Designing a minibinder against a WXG-family helical protein

The target is a small helical protein of the WXG100 family, named for the Trp-X-Gly motif in the loop between its two main helices.

Target sequence: MWGANVEELRGLGQTLQQKADEIRTTMQNLNSQIQGVPWEGPDAQQFKGSDWPAAQTQLNNVAQTLTDAGQKATQNAQQQEQASNG

The site spans both helices and that loop. The helix before the loop offers L16, K19, E22, I23, T26, N29, L30, Q33 and I34; the loop adds V37, P38 and W39; the helix after it supplies F47, D51, W52, A55, Q58, L59, V62 and L66. The surface is largely greasy, with a few polar and charged residues among the hydrophobic ones.

The binder is a 63-residue minibinder with three helices. At the start, its helix 1 faced the target's second helix, while its helix 3 lay against the first helix and the loop.

Starting binder: SSNPASPTELLKILLSLKDMSAEEREETVKDVIRDYEKSDPGSPESIIIEELIILIIIFAEAL

A model of the two together, with the target as the first chain:
Amino acid sequence: MWGANVEELRGLGQTLQQKADEIRTTMQNLNSQIQGVPWEGPDAQQFKGSDWPAAQTQLNNVAQTLTDAGQKATQNAQQQEQASNG
Amino acid sequence: SSNPASPTELLKILLSLKDMSAEEREETVKDVIRDYEKSDPGSPESIIIEELIILIIIFAEAL
Repeated sequence: MWGANVEELRGLGQTLQQKADEIRTTMQNLNSQIQGVPWEGPDAQQFKGSDWPAAQTQLNNVAQTLTDAGQKATQNAQQQEQASNG
Repeated sequence: SSNPASPTELLKILLSLKDMSAEEREETVKDVIRDYEKSDPGSPESIIIEELIILIIIFAEAL
């Protein structure tokens, strides 16, 4: 056994993908709020034009990494299940 | 004038979470929430600040 059973790998895969989706959803909500709030001035312009777009890029990369890890854990669970059957 | 936690400051905290230990992340999240609870919620950027704090909590849990 690879130090985890099939149920634990499947659960980890689901949790990682769920957290990636939560990050994406919160980012979408925040992006909409940033576009819509009447927050103006030099600080607002820098945040909307530079700070937030740069952070979105990094957060999207993290969310994708979590999705990929979750998919890998699910694939490993399937492979272990198939190995047990065969 | 001066704010305890600006949206830019919260973004810096968010992006630094991956470099912290689990204990530092827990302490940072608690400090961010406490500071926000003491702040004046009447500003236009308060909605952005709230959503950034939610994102900080989610991101810290994912790490």

Every structure and every effect on binding described here was computed, not measured in a laboratory. Each round tried one or more mutations on the working design, the best version so far.

1. Round 1 combined L11E and L52Q, and the pair was predicted to destabilize the complex severely. In the working design, L11 sat in helix 1 against the target's F47, D51, W52 and A55, and L52 in helix 3 touched L30 and F47. The model could not place the variant reliably, so it shows no new contacts. A likely reason is that polar or charged groups replaced two greasy ones, with E11 also facing the like charge of D51. The working design was unchanged.

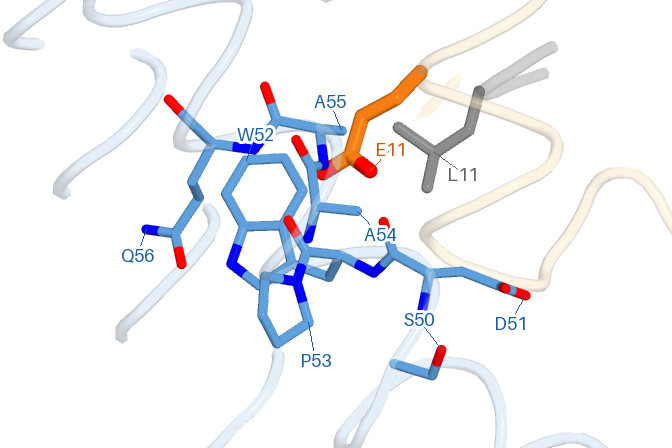
L11E near the target's D51, W52 and A55, with the old side chain gray, the new one orange and the target's residues blue. These views use one predicted model apiece and draw its polar contacts as dashes; the text follows the consensus of the predictions, so the two can differ.

2. Round 2 combined L11K with E51G, and was expected to hurt binding badly. K11 carries a charge opposite to that of D51, but L11 had also packed against F47, W52 and A55, where a charge is probably costly. E51, in helix 3, had rested on L30, a contact that glycine has no side chain to make. Again the binding arrangement was unreliable, and the two effects cannot be separated. Neither mutation was kept.

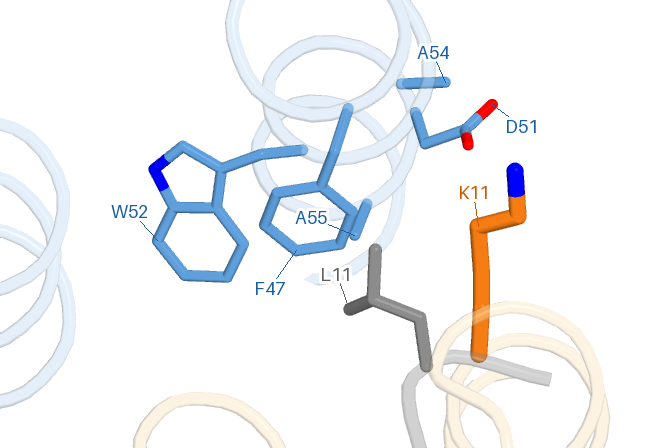
L11K beside the target's F47, D51, W52 and A55.

3. Round 3 made three mutations, T8L, L14F and I48L, and together they were predicted to weaken the complex greatly. T8 had hydrogen-bonded to D51, L14 had packed on L59, and I48 had filled a pocket formed by L30, I34, V37, W39 and F47. Leucine cannot make a side-chain hydrogen bond, which may have contributed, but no single mutation can be blamed. The model found no dependable placement, and the working design stood.

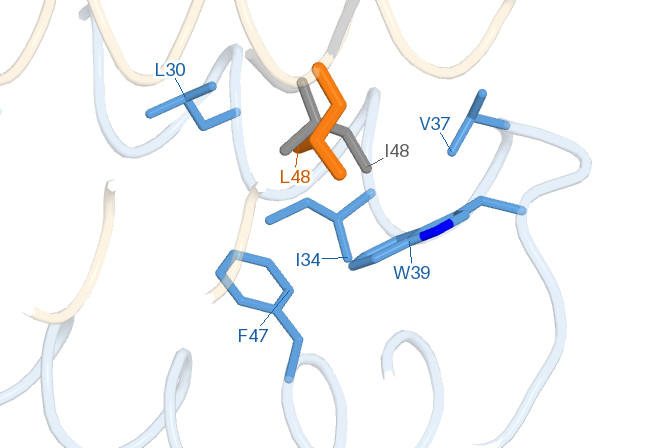
I48L among the target's L30, I34, V37, W39 and F47.

4. Round 4 tested P7N alone, and it was predicted to destabilize the complex. P7, at the start of helix 1, lay against W39 and F47. N7 still touched both, so the contact list alone does not account for the loss, though P44 and I47 each gave up a loop contact, with W39 and V37 respectively. Asparagine is more polar than proline, probably a poorer match for two aromatic rings. P7 stayed.

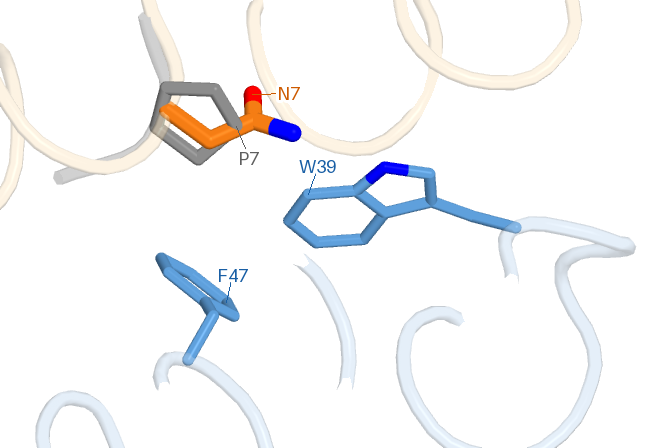
P7N against the target's W39 and F47.

5. Round 5 tested E51D, which was expected to make almost no difference. E51 had packed on L30; D51 of the binder kept that contact and gained a hydrogen bond to Q33, while I47 lost its touch on V37. The charge was the same and the side chain only slightly shorter, which may be why so little changed. The working design kept E51.

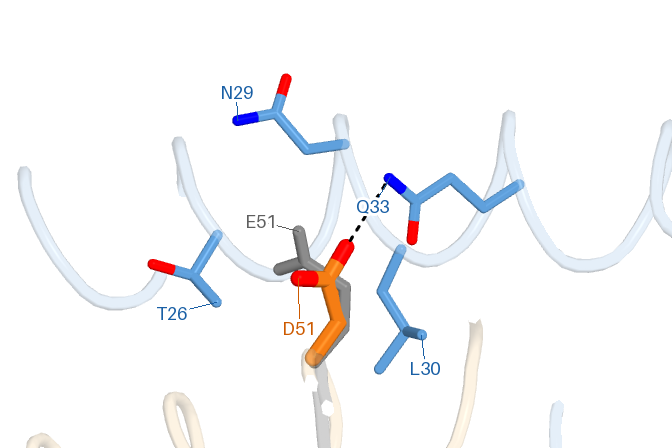
E51D near the target's T26, N29, L30 and Q33.

6. Round 6 tested I47V, and the predicted stability of the complex hardly moved. I47, near the start of helix 3, had touched Q33 and V37; V47 held on to Q33 only. Valine is a slightly smaller greasy residue, so a small effect is unsurprising. I47 remained.

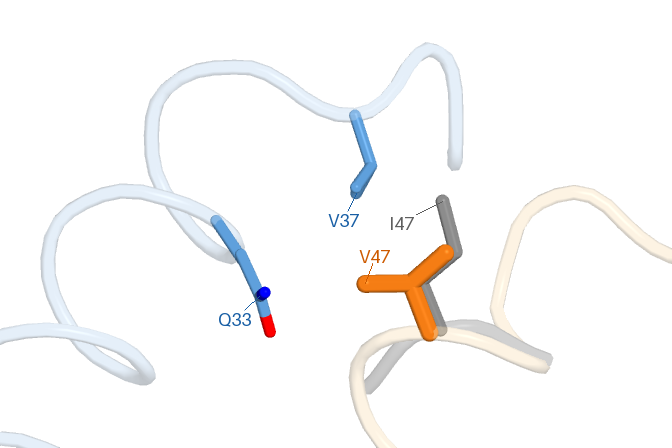
I47V beside the target's Q33 and V37.

7. Round 7 paired L52V with E61Y, and was predicted to leave binding about as it was. V52 kept F47 but lost L30. E61 had formed a salt bridge with K19; in the variant, the backbone of Y61 made a hydrogen bond to K19 instead. Small gains by I48, E51 and L55 may have offset what was lost, but the pair cannot show what either mutation did alone. Neither was adopted.

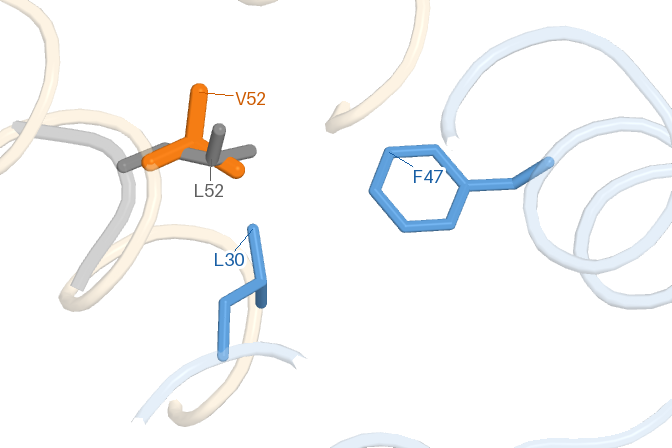
L52V near the target's L30 and F47.

8. Round 8 tested F59I, and it was predicted to stabilize the complex. F59, late in helix 3, had packed on L59 and V62. I59 kept V62 and exchanged L59 for I23, while E51 and I54 both picked up T26 and I58 reached K19; I47 lost V37. The smaller side chain may have let helix 3 settle more closely on the target's first helix. F59I joined the working design.

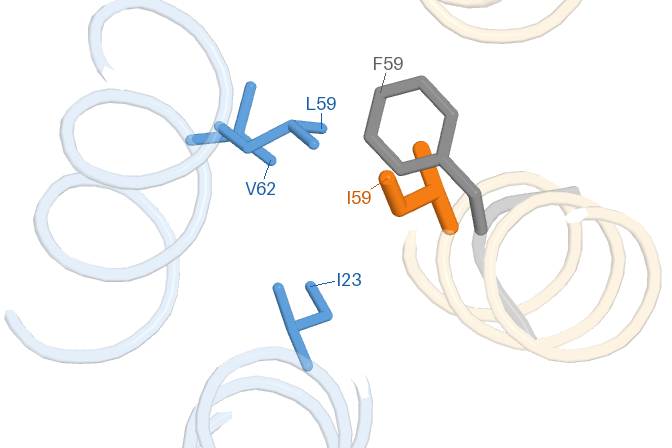
F59I near the target's I23, L59 and V62.

9. Round 9 added I47P and I54K to that design, and the pair was expected to help. P47 kept Q33 and recovered V37, while K54 had only a marginal contact with T26. Elsewhere I48 gained Q33, E51 gained N29 and L55 gained M27, though I59 lost V62. Proline often suits the first turn of a helix, which is where position 47 lies, but the credit cannot be divided between the two mutations. Both were carried forward.

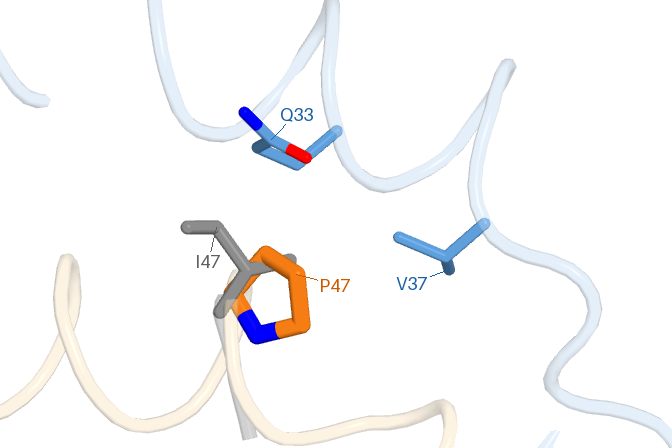
I47P beside the target's Q33 and V37.

10. Round 10 combined L11H, E51D and L55M, and was predicted to destabilize the complex. H11 kept only D51, losing F47, W52 and A55. D51 of the binder held T26 and L30 and gained a hydrogen bond to Q33, and M55 exchanged W52 for L59. The clearest loss was at position 11, where a more polar ring probably replaced leucine's greasy packing poorly, though the trio does not prove it. All three were dropped.

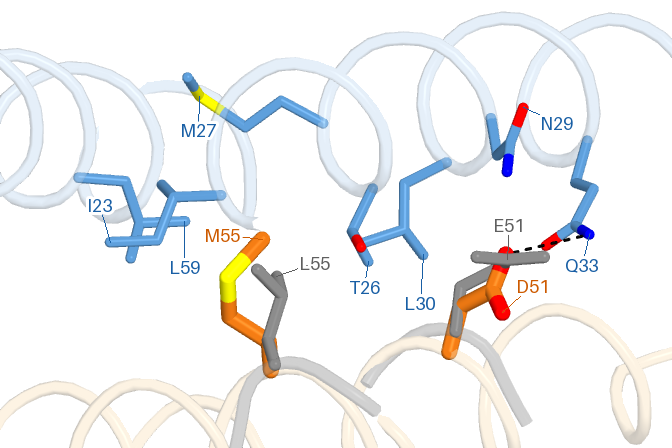
L55M and E51D among the target's I23, T26, L30, Q33 and L59.

11. Round 11 combined L14Y, E45N and L52A, and a large loss of binding was predicted. L14 had packed on L59, E45 on W39, and L52 on L30 and F47. No trustworthy arrangement emerged for the variant. Alanine is much smaller than leucine and may have left a gap at position 52, but the three effects remain tangled. The working design did not change.

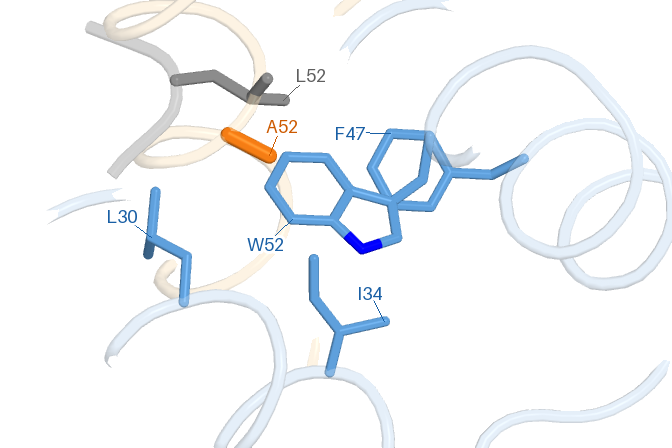
L52A near the target's L30, I34, F47 and W52.

12. Round 12 tested E27R, and no real change in binding was expected. This position is in helix 2 and had no steady contact with the target before or after. Even a reversal of charge probably matters little that far from the interface. E27 was retained.

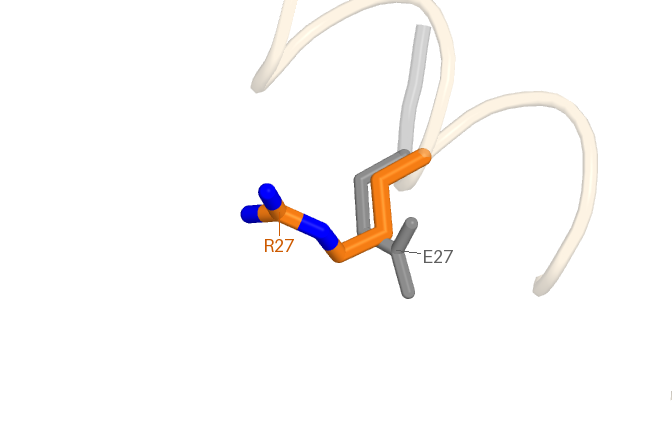
E27R in helix 2, with no target residue close enough to draw.

13. Round 13 combined S2P, L14T and E51D, and the set was predicted to stabilize the complex. P2, like S2, made no steady contact. T14 had only a faint touch on L59, but the neighboring L15 now packed there. D51 of the binder kept T26 and L30 while giving up N29, and L55 exchanged M27 for L30. These modest shifts do not clearly explain the gain, and no one mutation can claim it. All three entered the working design.

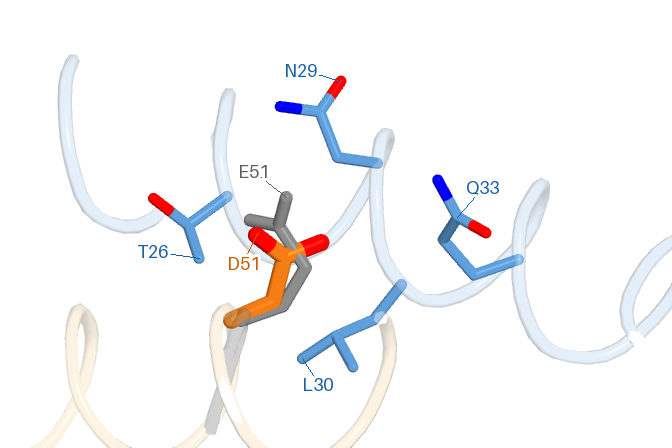
E51D near the target's T26, N29, L30 and Q33.

14. Round 14 tested L11H by itself, and it was predicted to destabilize the complex strongly. H11 kept F47 and D51 but lost W52 and A55, and T8 lost its hydrogen bond to D51. Histidine is more polar than leucine, so it probably fits this greasy patch less well. L11 stayed.

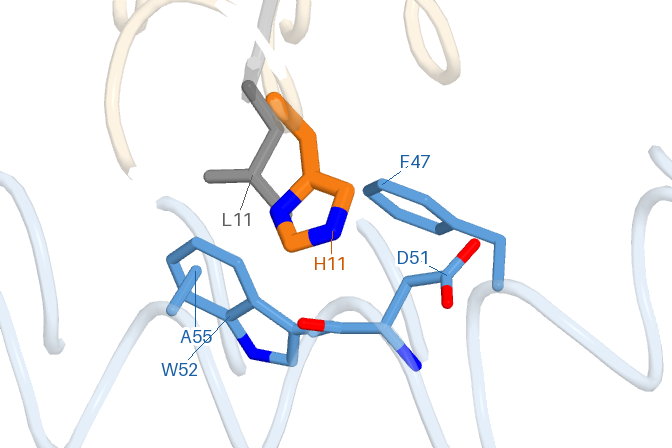
L11H beside the target's F47, D51, W52 and A55.

15. Round 15 paired K18P with D19R, and binding was expected to stay about the same. Both positions are toward the end of helix 1, and neither had a steady target contact before or after. Distance from the interface is the likely reason. The mutations were not kept.

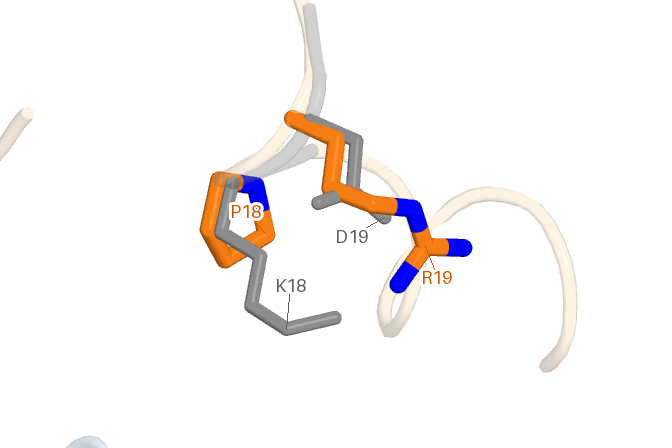
K18P and D19R, with no target residue close enough to draw.

16. Round 16 tested K30R, which was predicted to be neutral. K30 is in helix 2, without steady contact to the target, and R30 was no different. The mutation keeps the positive charge and lies away from the interface, so little effect would be expected. K30 remained.

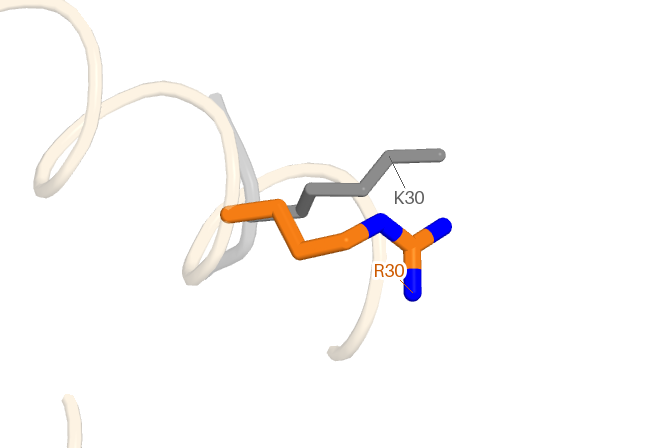
K30R in helix 2, with no target residue close enough to draw.

The best design overall was therefore the one reached in round 13, carrying S2P, L14T, I47P, E51D, I54K and F59I. It was predicted to bind far better than the starting design, with a confidently modelled interface.

Best binder: SPNPASPTELLKITLSLKDMSAEEREETVKDVIRDYEKSDPGSPESPIIEDLIKLIIIIAEAL

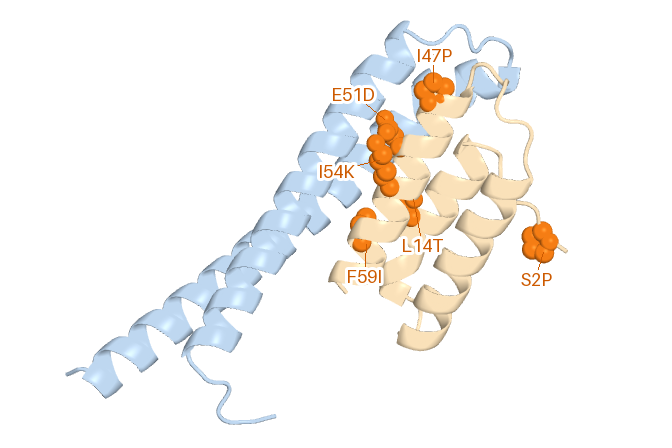
The whole complex, with the target pale blue, the binder pale orange and the side chains that differ from the start shown as orange spheres.

What do the predictions favor against this target? Above all, a greasy side chain at position 11, set against F47, W52 and A55. Leucine served there; histidine alone was predicted to be costly, and glutamate and lysine appeared only in failing pairs. At position 7, proline against W39 and F47 was favored over asparagine.

Along helix 3, I48 and L52 cover the greasy surface around L30 and F47. Valine at 52 was tolerated alongside E61Y, whereas glutamine and alanine appeared only in failing combinations, so avoiding polar or very small residues there is a reasonable but unproven rule. At 59, isoleucine was favored over phenylalanine. Position 47 accepted valine, and proline there was part of a helpful pair.

At 51, a short acidic residue works: aspartate alone matched glutamate. At 14, threonine belonged to a successful set, while phenylalanine and tyrosine belonged to failing ones, which hints against bulky rings. T8 can hydrogen-bond to D51, and E61 can pair with K19, but neither was tested alone, and losing the E61 salt bridge in round 7 came at no clear cost.

Finally, the changes tried at 18, 19, 27 and 30, away from the target, had little predicted effect. Those positions offer freedom for other design goals, but little leverage on binding.